# Nanobody designs against a secreted Streptomyces protein

The target is a secreted protein from an unclassified Streptomyces, possibly a single domain of it.

Target sequence: MGASPAQAAGENWKVYSTHFSPKGYDLPLRYGRHDNTAGHTTGFGAYHIDDRNHRLGVISWSDFKDDIDQVLDSPSTKCSKNGTKWECVSKLSSGVSQFGNMKVVYTHSDSGTPDGRPKGIITAFYLHDCGCLK

Starting nanobody, numbered sequentially along the chain: QVQLQESGGGLVQAGGSLRLSCAASGTTVSDNTVGWYRQAPGKEREFVAAIFPNGRTRYADSVKGRFTISRDNAKNTVYLQMNSLKPEDTAVYYCAVFPDPSSYSSQGPYWGQGTQVTVSS

Structure prediction before any mutation:
Amino acid sequence: MGASPAQAAGENWKVYSTHFSPKGYDLPLRYGRHDNTAGHTTGFGAYHIDDRNHRLGVISWSDFKDDIDQVLDSPSTKCSKNGTKWECVSKLSSGVSQFGNMKVVYTHSDSGTPDGRPKGIITAFYLHDCGCLK
Amino acid sequence: QVQLQESGGGLVQAGGSLRLSCAASGTTVSDNTVGWYRQAPGKEREFVAAIFPNGRTRYADSVKGRFTISRDNAKNTVYLQMNSLKPEDTAVYYCAVFPDPSSYSSQGPYWGQGTQVTVSS
């Protein structure tokens, strides 16, 4: 047998919710992978978002997903590409407005995914007016 | 086994209307995100509309106000009502099902075979 299947990889790739990029391309939010104790760069998806407390302890998953869609669907959203990753930022007009802005980070890469869909949304988090992480 | 069958395409004059249907089997349309895409000759497939499990909808800017996506859960069918059609709407229209968390067995988006819409000027 070549490579042993990674038990965590199958679980990590399960889809939590479906979203679409600004141009309408498939962007699943996966359960993903927990961050390790060394830092947040090892995680992605819903587990990473919660490990980093990006929902701030008070924002429901329902509201958080709606804020993600607001960023991805808004015509005023500013997006930039860095390698295979996209970073989109928009001022929120509804939802948790006390922070004003959200960044969504995603990739269209399907390298290593088990289901023919992209890795999708890597992370999302609220920003201060300065564009700095809350 | 997921199967999607589009129907309702055809030839229509500009300003006219058509209603496309996407009948699904092997999956439940209300449990998944279902979308419509279109592809004109020589162009990349582009997003048209989607309906999410909770009933929320999303539209491409080029079709907002003219197209409406809906579903009939009893018939396991998703519809695209297309009004005020323009020649630039001419394309093959595809429906797609995007598996969501309620399904552990799905492998990717499932696509229908497509239905031709031709809008004459």

Every structure and binding outcome here comes from computation rather than experiment.

## F98→Y and S106→N

The first design makes two CDR3 mutations in the starting nanobody, our initial reference. Binder F98 lies against target T18, F20, D26 and R117, while S106 only grazes target D115. Our model estimates that the pair diminishes binding. No reliable pose emerges. Tyrosine's hydroxyl may fit poorly among the ring's neighbours, though the asparagine could also be responsible.

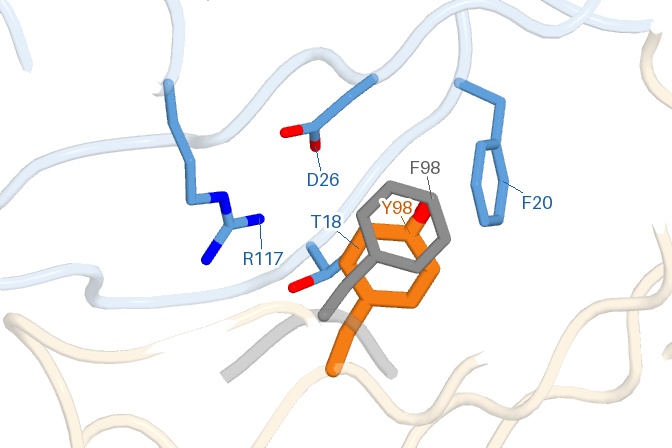
F98→Y beside target T18, F20, D26 and R117, with the old side chain gray, the new one orange and target residues blue. In every panel, a dashed line is a polar contact in that particular model; the discussion ignores those that don't recur across predictions.

## T33→L, F52→L and P99→Q

Binder T33 in CDR1 touches target T18 and F20, F52 in CDR2 also meets target F20, and the P99 backbone hydrogen-bonds to target R117. Checked in silico, this looks like a major downgrade. The model cannot place the binder confidently. Reshaping two side chains around target F20 at once may spoil their fit.

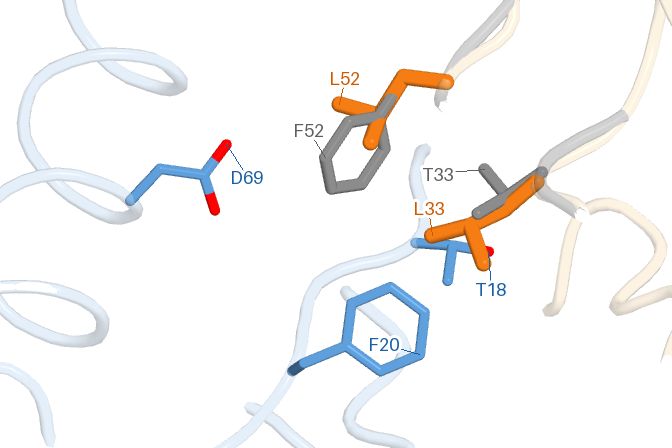
T33→L and F52→L, overlaid on the reference pose, near target T18, F20 and D69.

## D100→P and Y104→S

In CDR3, D100 hydrogen-bonds to target T18, whereas Y104 has no consistent partner. The model flags a large affinity loss. The pose is uncertain, but proline cannot reproduce aspartate's side-chain hydrogen bonding and restricts the backbone, making it the likelier cause.

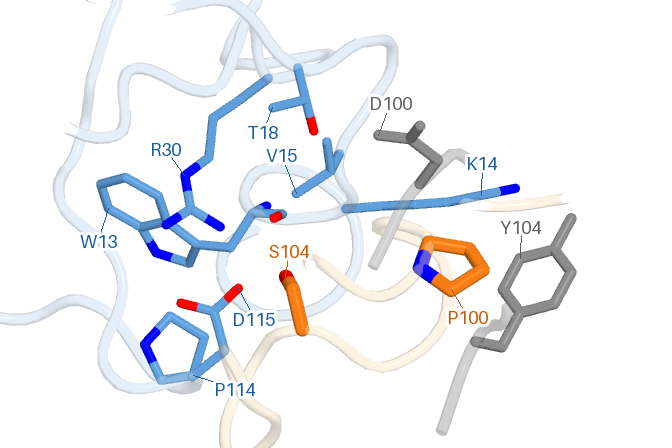
D100→P and Y104→S, overlaid on the reference pose, with target residues including V15, T18 and D115.

## R58→M and P99→L

Binder R58 in CDR2 hydrogen-bonds to the target backbone at F20, S21 and P22, rests against target F20 and D73, and forms a salt bridge with the latter. Binder P99 contributes its backbone bond to target R117. With both mutations installed, the nanobody is predicted to be a far inferior binder. It has no dependable pose. Methionine offers length without arginine's charge or hydrogen-bond donors, so that polar network is probably lost.

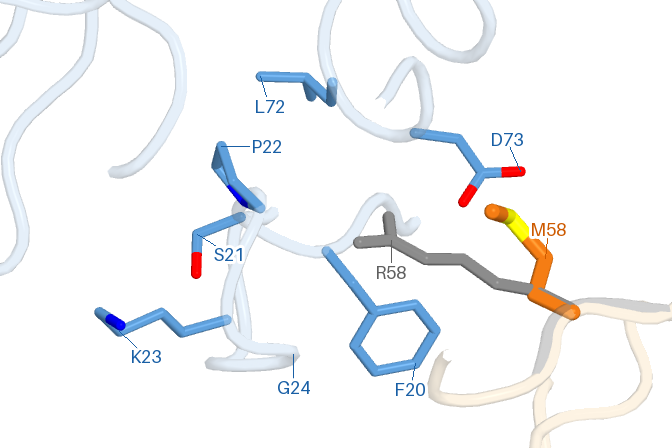
R58→M, overlaid on the reference pose, with target F20, S21, P22 and D73 among the residues drawn.

## F98→W and P99→Q

These mutations replace the binder ring that meets target T18, F20, D26 and R117, and the adjacent proline bonded to target R117. The predicted effect is a looser hold on the target. No convincing complex forms in the model. The larger indole may crowd the site, but its effect cannot be separated from the glutamine's.

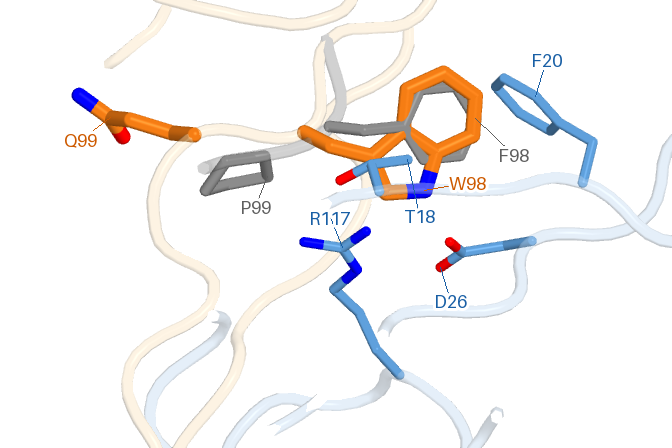
F98→W and P99→Q, overlaid on the reference pose, near target T18, F20, D26 and R117.

## F52→M, F98→S and G108→N

Binder F52 and F98 both contact target F20, and G108 makes a backbone-to-backbone hydrogen bond with target D115. Our model estimates that these mutations greatly diminish binding. The binding mode is unresolved. Removing both rings probably strips much of the cover from target F20, and asparagine may disturb a backbone shape that suits glycine.

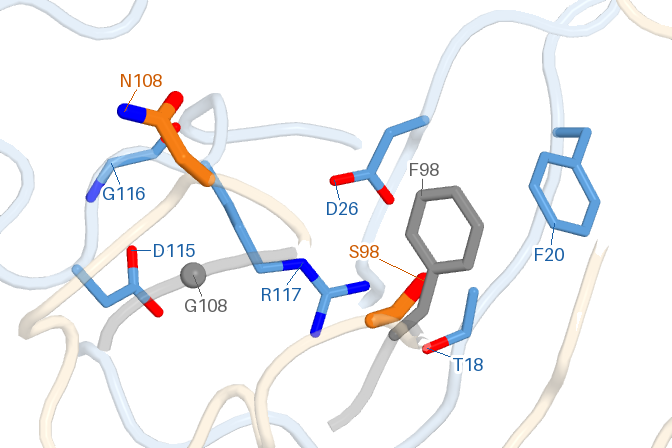
F98→S and G108→N, overlaid on the reference pose, with target residues including F20, D115 and R117.

## Y104→A and Q107→R

Binder Y104 lacks a stable contact, and Q107 just brushes target P114 and D115. In silico, the pair looks like an upgrade, and it becomes the reference.

Binder A104 now sits against target G10 and W13, and R107 against target D115. Elsewhere, binder F47 gains contact with target F20, and binder D100 with target S17. Alanine may let the loop settle closer, while arginine's charge suits the nearby aspartate, although no salt bridge appears. Either mutation could account for the gain.

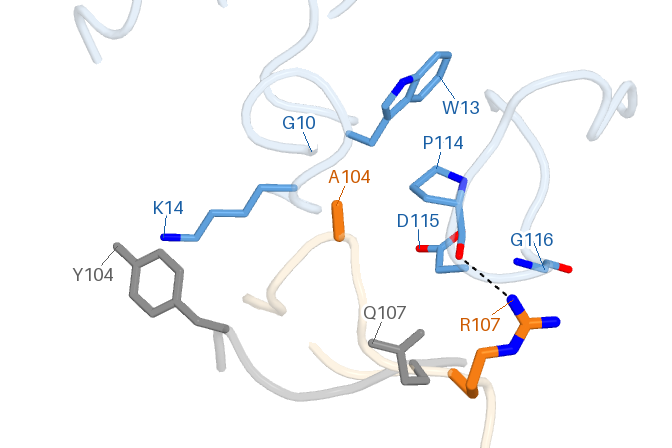
Y104→A and Q107→R, with the old binder overlaid on the new pose, near target G10, W13, P114 and D115.

## P99→V and S106→R

Binder P99 bonds through its backbone to target R117, and S106 lies at the fringe of target D115. The calculation flags a steep drop in affinity against the new reference. There is no trustworthy pose to explain it. Valine's branching next to the backbone or arginine's bulk might unsettle CDR3.

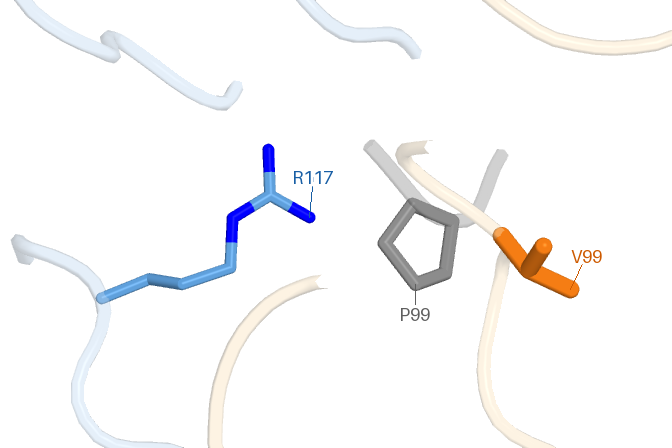
P99→V beside target R117.

## F52→Y, P101→G and S106→G

Binder F52 rests on target F20, while P101 and S106 make only glancing contact with target V15 and D115, respectively. With these mutations installed, the nanobody is predicted to be a far superior binder, and all three carry into the reference.

Binder Y52 keeps target F20 and reaches D69 on a target helix. Binder G101 makes a backbone-to-backbone hydrogen bond with target V15, while G106 stays marginal near target P114 and D115. Glycine has the backbone NH that proline lacks, plus more flexibility, which may permit the new bond. The gain belongs to the three together.

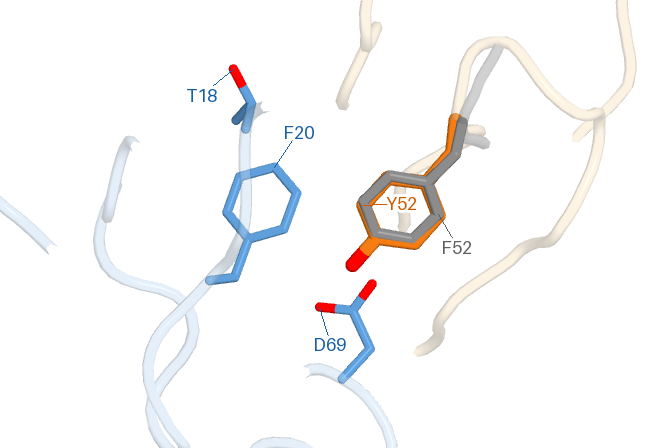
F52→Y beside target T18, F20 and D69.

## D100→W and R107→E

Binder D100 touches target S17 and hydrogen-bonds to both the side chain and backbone of target T18. Binder R107 now only skims target D115. The computed hold on the target is much looser. No firm pose is found. Tryptophan probably cannot replace a compact hydrogen-bond acceptor against this strand, and glutamate may repel target D115.

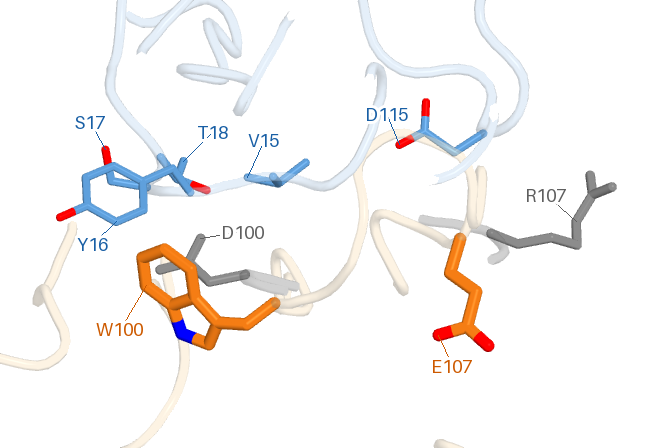
D100→W and R107→E, overlaid on the reference pose, with target residues including S17, T18 and D115.

## A50→L and G106→Y

Binder A50 in CDR2 sits against target F20, and G106 makes slight contact with target P114 and D115. Our model estimates that enlarging both sharply diminishes binding.

Binder L50 still meets target F20, and Y106 presses on target P114 and D115. However, binder T33 loses target T18, and binder F47 trades target F20 for K23. Binder R56 switches its salt bridge from target D66 to D73, and R58 gains packing with target P22. The extra bulk seems to shift the interface, so new contacts need not mean a better fit.

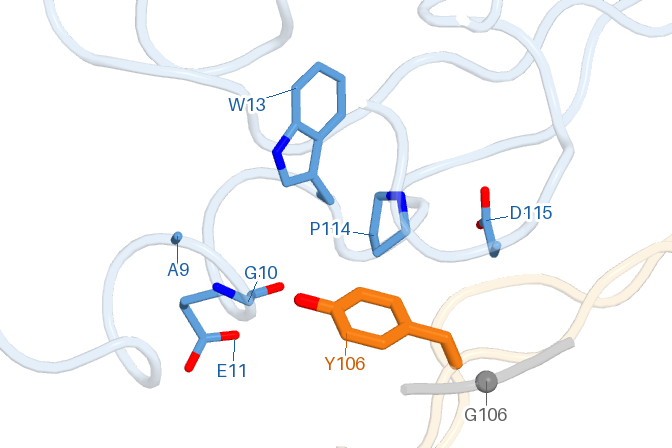
G106→Y with target residues including W13, P114 and D115.

## T33→F and F98→N

Binder T33 and F98 share target T18 and F20, with F98 also reaching target D26 and R117. Checked in silico, the design looks like a severe downgrade. Its placement is unreliable. Asparagine gives up a broad nonpolar surface, and a ring at binder position 33 apparently cannot compensate.

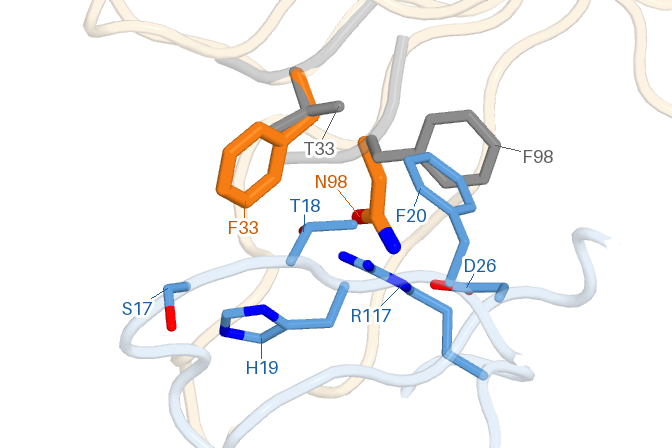
F98→N and T33→F, overlaid on the reference pose, with target residues including T18, F20, D26 and R117.

## P99→L and P109→R

Both binder prolines meet target R117, P99 through a backbone hydrogen bond and P109 through packing. The model flags an affinity gain, and this design becomes the reference.

Binder L99 retains the backbone bond. Binder R109 still lies against target R117, and adds a salt bridge to target D26 and a hydrogen bond to the backbone of target G116. Arginine's reach and charge are the likelier source of the gain, though it is not tested alone. Leucine is evidently tolerated here, which points to R58→M as the problem in their earlier pairing.

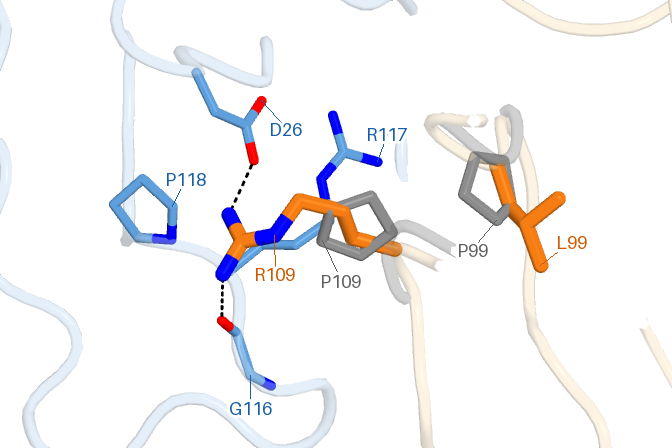
P109→R and P99→L near target D26, G116, R117 and P118.

## R58→P, G106→N and G108→K

Binder R58 ties the target's F20–P22 backbone to target D73. Binder G106 skirts target P114 and D115, and G108 bonds to the backbone of the latter. Carrying these mutations, the nanobody is expected to be a much poorer binder. The model settles on no pose. Proline cannot supply arginine's polar network, and replacing both glycines may also strain CDR3.

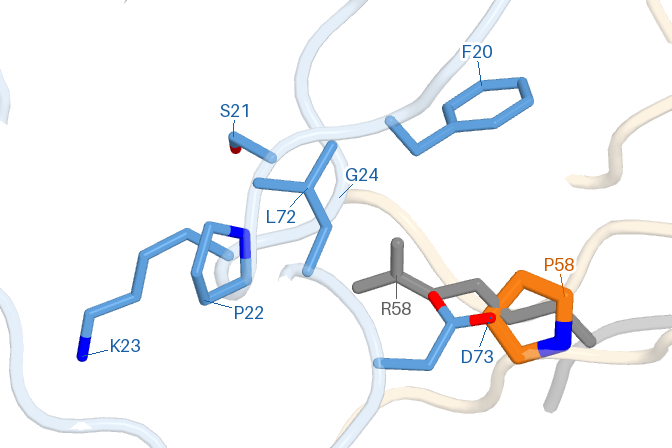
R58→P with target residues including F20, S21, P22 and D73.

## T33→V and R56→Q

Binder T33 contacts target T18 and F20, and R56 in CDR2 forms a salt bridge with target D66. The predicted result is a far looser grip. The geometry is left in doubt. Valine nearly matches threonine's shape but lacks its hydroxyl, and glutamine removes a charge facing an acidic helix, so either loss could matter.

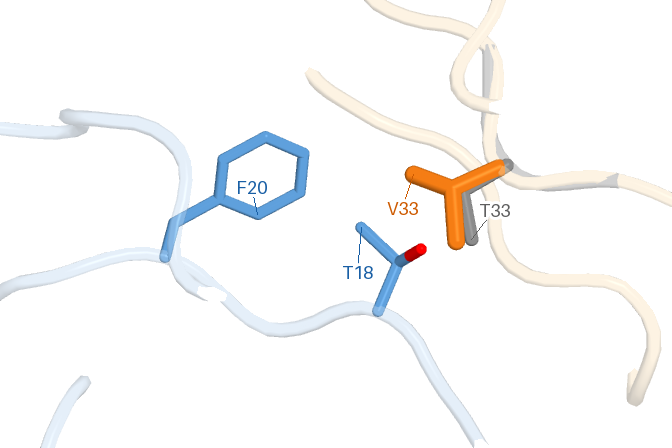
T33→V, overlaid on the reference pose, beside target T18 and F20.

## F98→Y and G101→M

Binder F98 nestles among target T18, F20, D26 and R117, and G101 bonds to the backbone of target V15. Our model estimates that the mutations weaken binding.

Binder Y98 keeps the same partners, but M101 loses the hydrogen bond and hardly reaches target V15. That loss is the visible explanation, suggesting that glycine's flexibility matters. Tyrosine may contribute, since both designs containing Y98 fall behind.

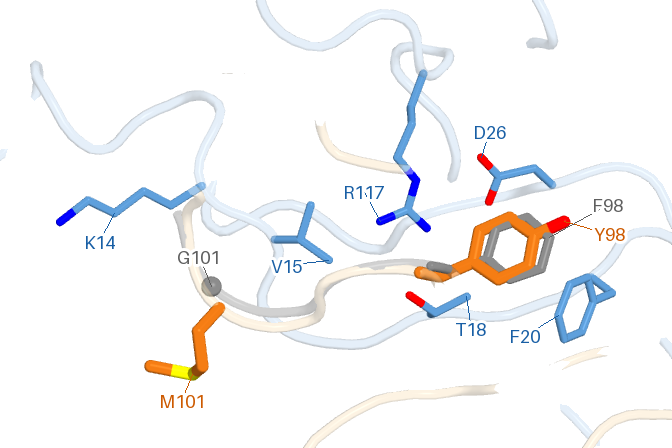
F98→Y and G101→M with target residues including V15, T18, F20 and R117.

## S102→Y and G108→R

Binder S102 lightly touches target K14, and G108 holds the backbone of target D115. In silico, this looks like a substantial downgrade.

Binder Y102 remains peripheral to target K14. Binder R108 lies against target D115 with neither the backbone bond nor a salt bridge. A side chain here probably disrupts the close backbone approach, even when its charge is complementary.

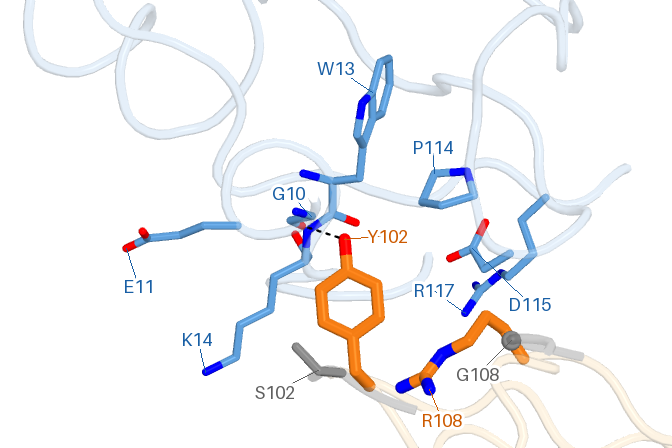
G108→R and S102→Y with target residues including K14, P114 and D115.

## R58→Y, F98→N and D100→R

Binder R58 engages target F20–P22 and D73, F98 covers target T18, F20, D26 and R117, and D100 meets target S17 and hydrogen-bonds to target T18. The model flags a heavy affinity loss. No credible pose remains. Each mutation changes the chemistry of a well-connected residue, so the damage may be shared.

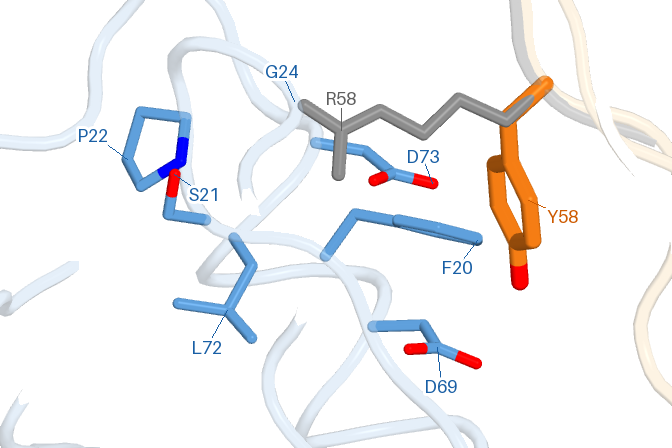
R58→Y, overlaid on the reference pose, with target residues including F20, P22 and D73.

## The final design

The best design combines F52→Y, P99→L, P101→G, Y104→A, S106→G, Q107→R and P109→R. It is predicted to bind far better than the starting nanobody, with a confidently modelled interface.

Final sequence: QVQLQESGGGLVQAGGSLRLSCAASGTTVSDNTVGWYRQAPGKEREFVAAIYPNGRTRYADSVKGRFTISRDNAKNTVYLQMNSLKPEDTAVYYCAVFLDGSSASGRGRYWGQGTQVTVSS

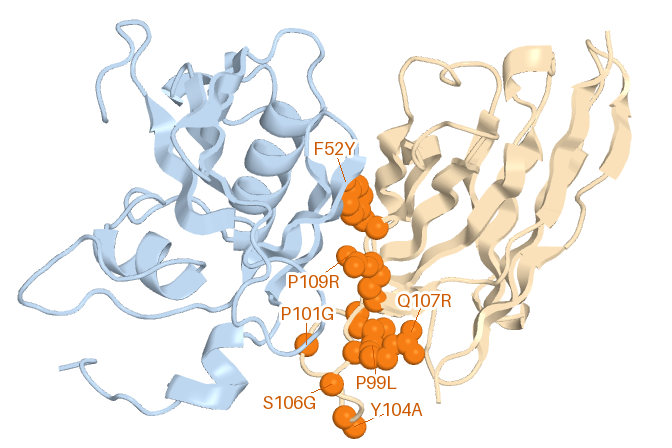
The whole final complex, with the target pale blue, the binder pale orange and side chains that differ from the start as orange spheres.

## What this target wants

The predictions favor a snug cluster around target F20, formed by binder T33, F47, A50, Y52, R58 and F98. They favor small side chains at binder 33 and 50, an aromatic ring at 52 and phenylalanine at 98. Framework Y37, never mutated, hydrogen-bonds to the backbone of target G24.

Around this cluster, the favored design places binder R56, R58 and R109 against target D66, D73 and D26, respectively, and binder D100 accepts a hydrogen bond from target T18. Glycines at binder 101 and 108 appear to enable backbone bonds with target V15 and D115, while position 99 bonds to target R117 as either proline or leucine. Small residues at binder 104 and 106 and arginine at 107 accompany predicted gains, with less clear roles.

The predictions argue against replacing binder R58, F98 or D100, adding bulk at 33, 50 or 106, and giving 101 or 108 a side chain. Every design combines mutations, so these preferences for individual positions remain inferences.